Side-chain substitutions in a minibinder against NinG

The target is recombination protein NinG from Haemophilus parahaemolyticus: MRNKPPKQHKCKECGEYYTKFRSTQQVCSVKCAMAMGKRKAEEKRKKLEKANRLEASRRMRDRKEKLKSRSDWLKDLQRVFNEFIRLR

The starting design is an 85-residue minibinder: SDFDIDMVGSYINIADAYARNPDVPAAELARALAEAERVYAENRDDLERAIREPESEERRRELRNFRREAEEILAEVREAVREKQ

The predicted pose of the binder on its target:
Amino acid sequence: MRNKPPKQHKCKECGEYYTKFRSTQQVCSVKCAMAMGKRKAEEKRKKLEKANRLEASRRMRDRKEKLKSRSDWLKDLQRVFNEFIRLR
Amino acid sequence: SDFDIDMVGSYINIADAYARNPDVPAAELARALAEAERVYAENRDDLERAIREPESEERRRELRNFRREAEEILAEVREAVREKQ
């Protein structure tokens, strides 16, 4: 009665049809799994690397603003002190 | 973004295939398992978040099935590594 062939699935990497061994399998072979896994992992790595560079740039800008503010305050303090000494 | 079933699943599928192939040397099998474990662990928080707040009930079922099968496969591969050593 049941003569239907095993259900076929399309490999997400190469497009060839195959029979799954595991229900969650998405590619037909180890070769395709290595290609898909490496490509997607590299894409994620590049995204993370870009995000880290943007955060580092923001932190550097914030540090420069803090140092500038400290320097400006110290210059003001020295100016006031110099005026005080001169008036003496 | 969404949990990438295909990316994580690729590493698990490689380890699974190696564990079932008697011609794969023990060192290669162990390396494939270590890589699959690392990738799964690195993405586990994203997986759990996607299960808690899924885009649909269909997506939630897909992710739960993936988690169940991934953990089953990793346990089987761990056993295969022990037997080969």

All structures here are computed, and each change in binding reflects how a structure prediction model scores the variant's interface, not a measurement.

The first step, F66M, is inferior to the starting design by the score. F66, on the binder's third helix, packs against the target's loop residue T24, and with methionine the complex has no reliable placement. A flexible chain may support that loop less well than a broad, rigid ring. The starting design remains the current lead.

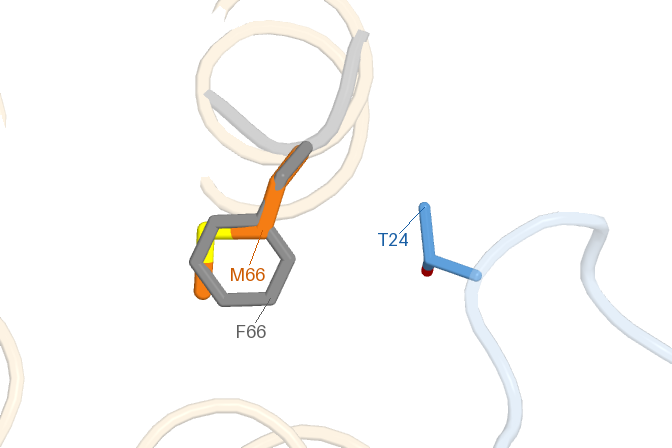
F66M beside target T24, overlaid on the earlier pose, with the old side chain gray, the new one orange and target residues blue. These views use one predicted model apiece and draw its polar contacts as dashes; the text counts only contacts that most of the models share.

Next, I73E is predicted to diminish binding greatly. Binder I73, also on helix 3, lies against target R22. Glutamate might seem a natural partner for arginine, but the model cannot dock this variant with confidence. The position probably serves as a nonpolar rest for the arginine's long side chain.

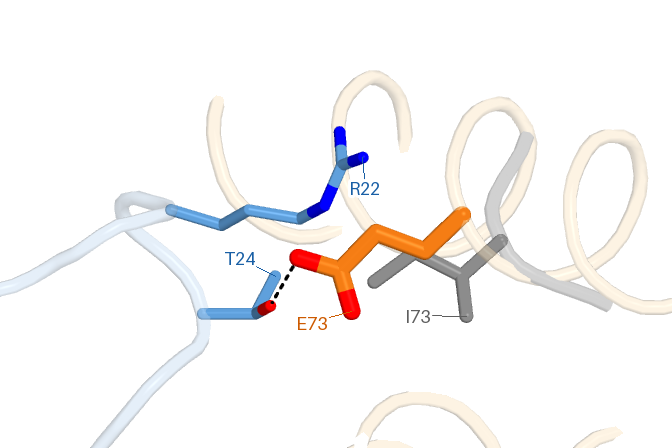
I73E with target R22 and T24.

S10D and R20Y, made together on helix 1, are far inferior by the score. In the lead, S10 touches target A33, while R20 packs on target F21 close to the like charge of R22. Removing that repulsion does not rescue the pair, whose pose is uncertain. Burying an aspartate against the target's helix could be costly, though either substitution may be responsible.

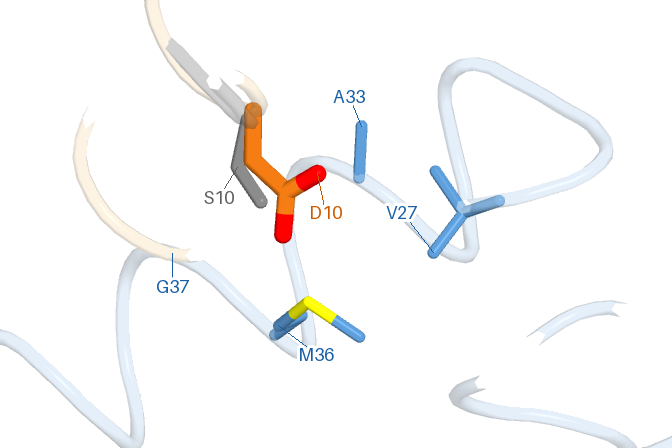
S10D overlaid on the earlier pose, with target V27, A33, M36 and G37.

With D46W on helix 2, predicted binding falls. The aspartate only grazes target K44, and the tryptophan finds no consistent partner. Such sparse contacts do not explain the loss, although giving up a negative charge near a lysine may contribute.

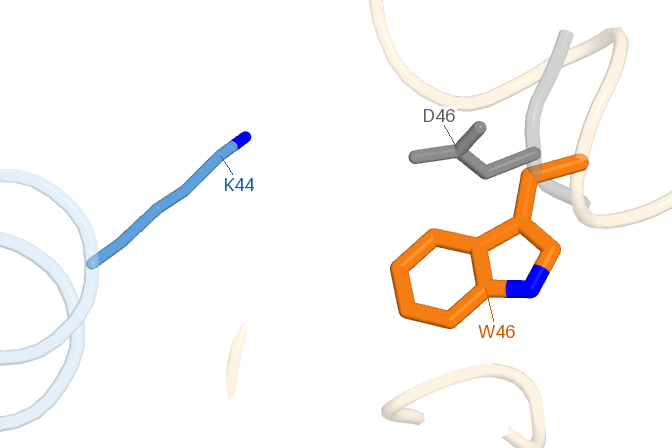
D46W near target K44.

D16P brings a large drop in predicted binding. Binder D16 forms a salt bridge with target R22, whereas the proline variant has no dependable binding mode. Proline removes the charge and lacks the backbone NH that helix 1 needs, so both the contact and the helix probably suffer.

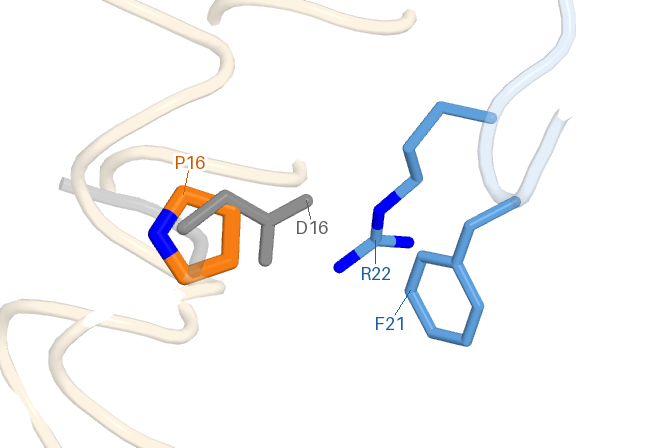
D16P overlaid on the earlier pose, with target F21 and R22.

S10F, on its own, is far inferior by the score. The small serine fits against target A33, and with phenylalanine the model no longer settles on an arrangement. The likely reason is a lack of room where the two helices meet.

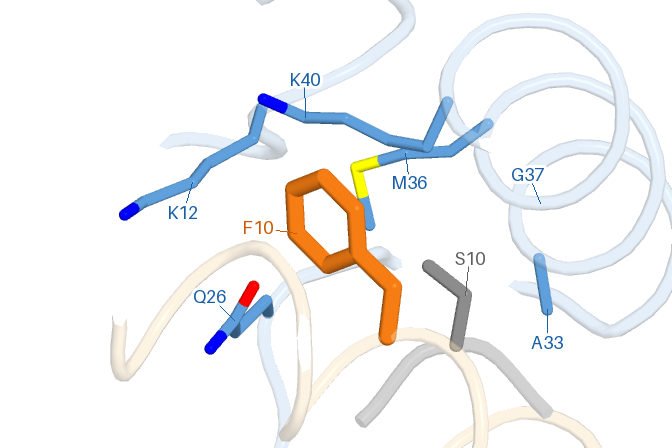
S10F among target K12, Q26, A33, M36, G37 and K40.

The pair D4N and R20K is predicted to weaken binding sharply. D4, in the loop before the binder's first helix, makes a salt bridge with target K40 that neutral asparagine cannot keep. Lysine retains the charge of R20 but lacks its flat guanidinium group, which may suit target F21. With no trustworthy pose, the two effects cannot be separated.

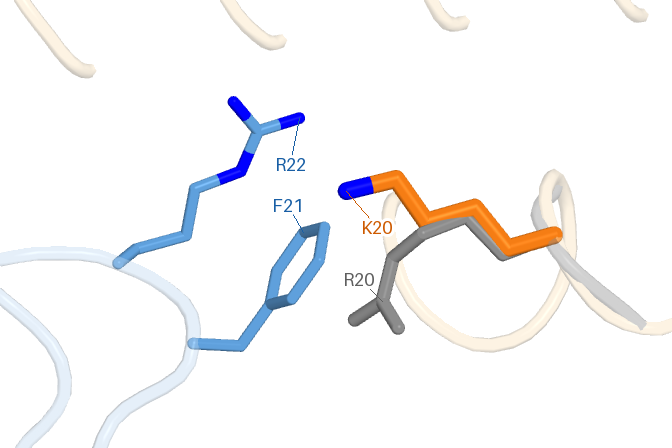
R20K overlaid on the earlier pose, with target F21 and R22.

D4E with E76D also comes out far inferior by the score. The original residues form salt bridges, D4 with target K40 and E76, on helix 3, with target R22. Both charges survive, yet the docking becomes uncertain. One side chain grows and the other shrinks, which suggests that reach matters at one or both sites.

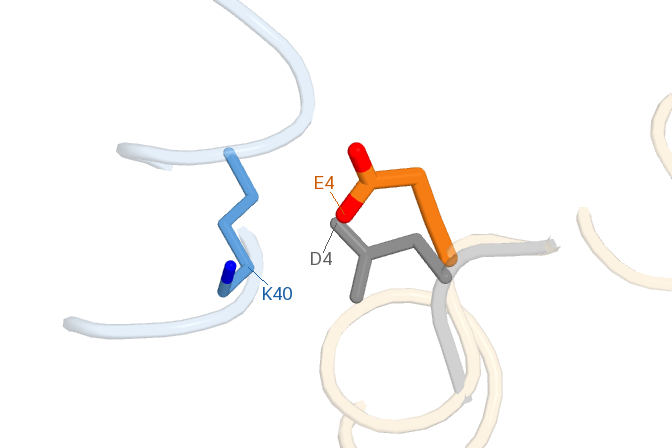
D4E overlaid on the earlier pose, with target K40.

Combining D6V and N13L on helix 1 greatly diminishes predicted binding. D6 nestles among target K12, M36 and K40 and pairs its charge with K12, while N13 just brushes target Q25 and Q26. The variant cannot be placed reliably. Losing the salt bridge is a plausible cause, but a nonpolar leucine beside the glutamines may also hurt.

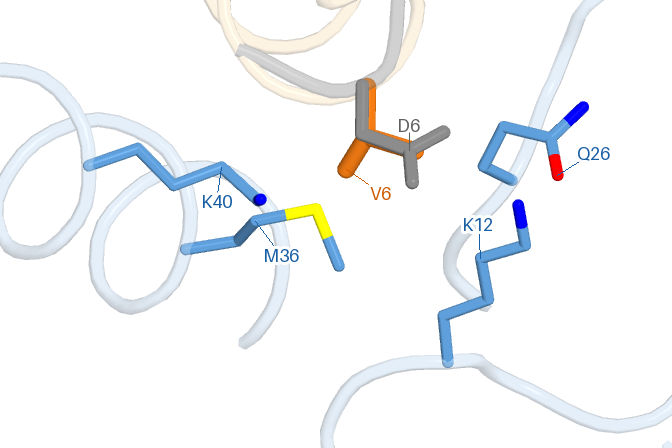
D6V overlaid on the earlier pose, with target K12, Q26, M36 and K40.

I73T is far inferior by the score. Threonine keeps isoleucine's branching but is shorter and polar, and the packing on target R22 gives way to an ill-defined complex. Taken with I73E, this suggests that the arginine needs a sizeable hydrophobic surface here.

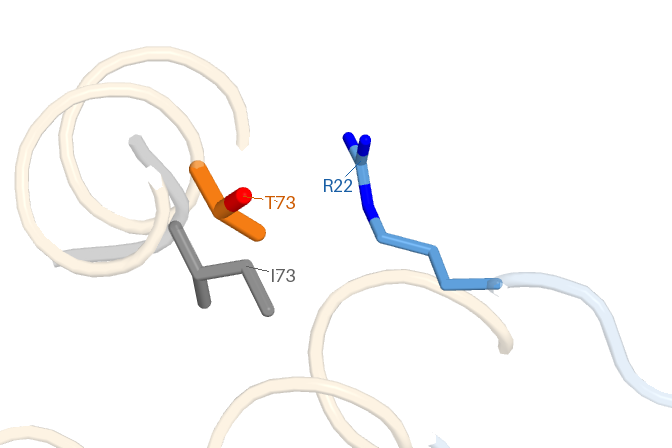
I73T with target R22.

For Y11V with E69L, the prediction is much weaker binding. Y11, on helix 1, covers target G37. E69, on helix 3, packs on target R22 and T24 and hydrogen-bonds to both the backbone and side chains of S23 and T24. The model finds no convincing pose, and either loss could account for that: valine has less reach than the ring, and leucine cannot make those bonds. The starting design is still the lead.

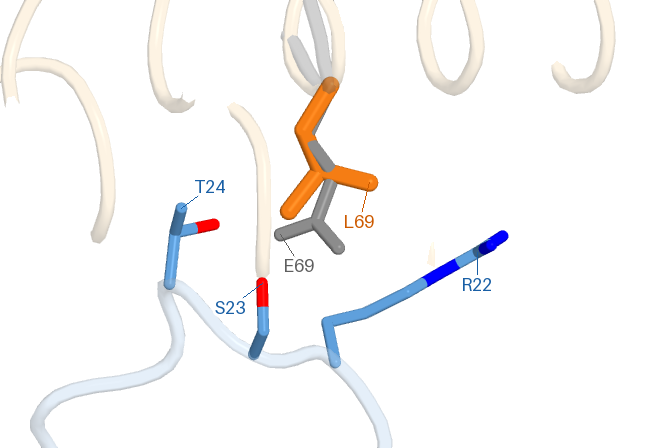
E69L overlaid on the earlier pose, with target R22, S23 and T24.

N13Q is predicted to boost binding greatly. Where asparagine only skims target Q25 and Q26, glutamine packs on Q25 and A33 and hydrogen-bonds to the backbone of V27. One extra methylene apparently brings the amide within reach of the target's main chain. Binder M7 also gains contact with target K44. This variant becomes the current lead.

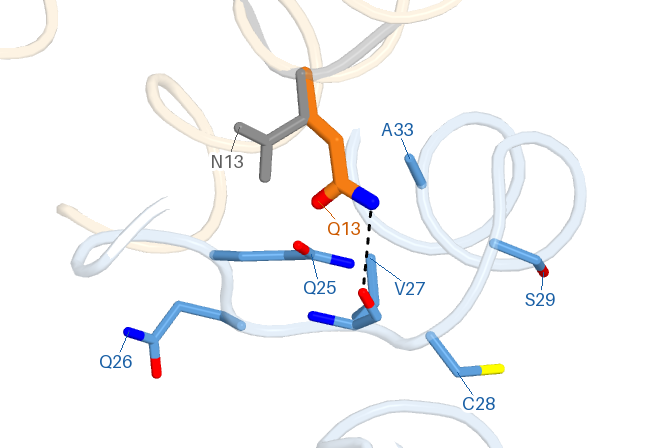
N13Q with target Q25, Q26, V27, C28, S29 and A33.

Against that lead, D4H with E69V is far inferior by the score. Histidine replaces the acid that packs and pairs with target K40, and valine cannot reproduce the hydrogen bonds from E69 to target S23 and T24. No clear pose emerges. Both acids look useful, although neither has been changed alone, and both are kept.

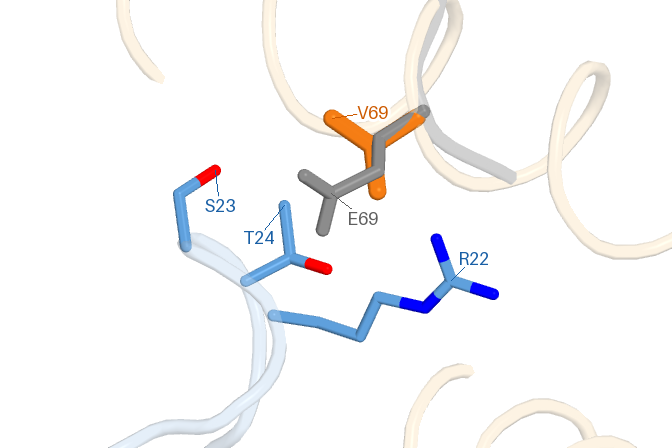
E69V overlaid on the earlier pose, with target R22, S23 and T24.

Y11F and A17Q together are superior by the score. Phenylalanine gives up the hydrogen bond that tyrosine makes in the lead to the backbone of target G37, but keeps the packing on G37 and A41. Further along helix 1, A17 hardly reaches target V30, whereas glutamine lies against both F21 and V30. The added packing may explain the gain, though neither substitution is isolated. Both join N13Q in the current lead.

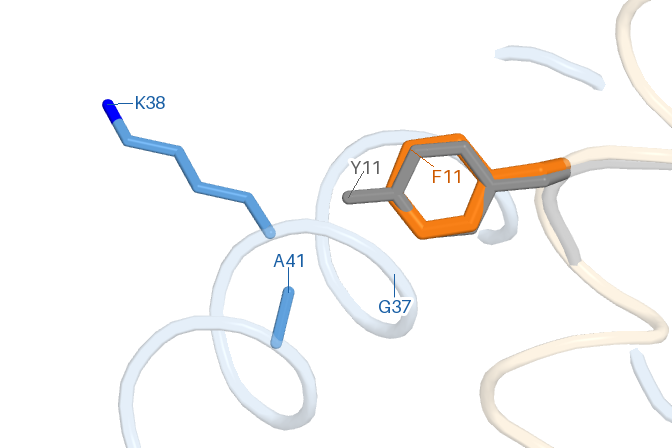
Y11F with target G37, K38 and A41.

S10A with I14V leaves predicted binding essentially unchanged. Alanine keeps the serine's contact with target A33 and adds M36, while valine, a turn along the helix, packs on A33 and M34 as isoleucine does. This fits the idea that position 10 needs to be small more than it needs a hydroxyl. The lead keeps S10 and I14.

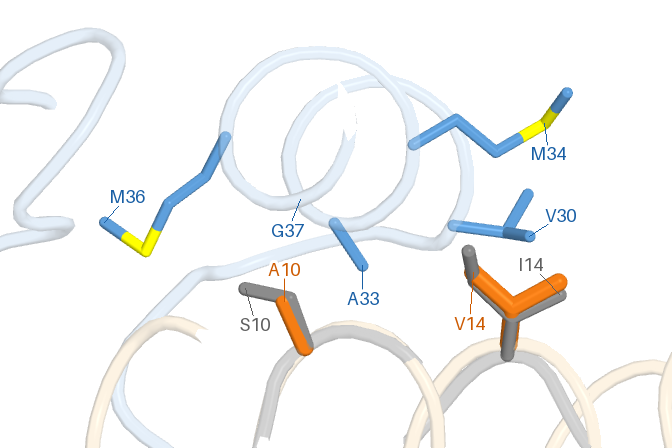
I14V and S10A with target V30, A33, M34, M36 and G37.

M7L is about level with the lead by the score. On helix 1, methionine lies along target K40, A41 and K44, and leucine keeps K40 and A41 but loses K44. That contact therefore seems dispensable. M7 stays.

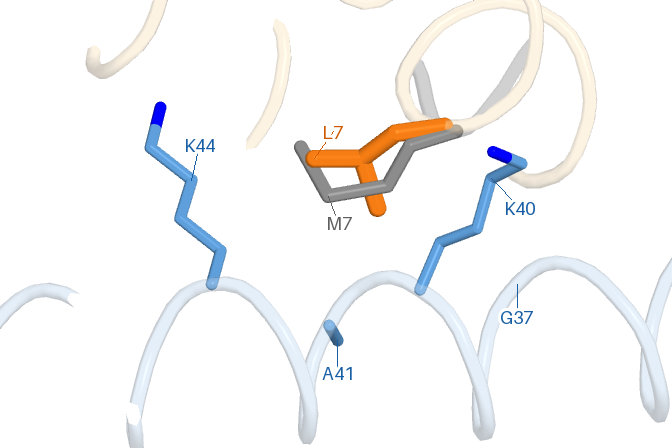
M7L with target G37, K40, A41 and K44.

The best design carries Y11F, N13Q and A17Q, has a confidently modelled interface and is far superior to the start by the score: SDFDIDMVGSFIQIADQYARNPDVPAAELARALAEAERVYAENRDDLERAIREPESEERRRELRNFRREAEEILAEVREAVREKQ

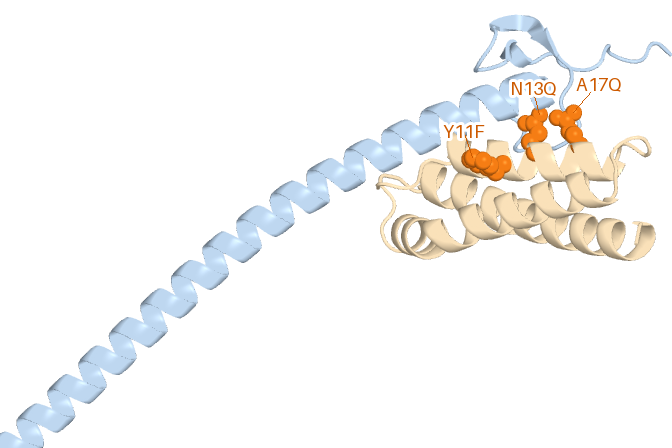
The final complex, with the target pale blue, the binder pale orange and the side chains that differ from the start as orange spheres.

The predictions favor a binder whose first helix fits closely against the target's helix from V30 to K44. That calls for a small residue at position 10, an aromatic ring over G37 and A41 at 11, and aliphatic side chains at 7 and 14, with some latitude in their shape. The clearest gain comes from glutamine at 13, long enough to bond to the target's V27 backbone. Glutamine at 17, reaching F21 and V30, is favored in combination with F11.

The target's loop from F21 to T24 appears to want a mix of packing and polar contacts. Binder I73 and F66 supply hydrophobic surface for R22 and T24, E69 hydrogen-bonds to S23 and T24, and D16 and E76 pair with R22. Elsewhere in the final model, binder D4, D6 and D46 meet target K40, K12 and K44, respectively. The predictions favor keeping these acids, and R20 against F21, although much of that evidence comes from paired substitutions. They disfavor bulk at 10, proline at 16, tryptophan at 46, methionine at 66 and polar residues at 73, even an acid that would seem to complement the target's arginine.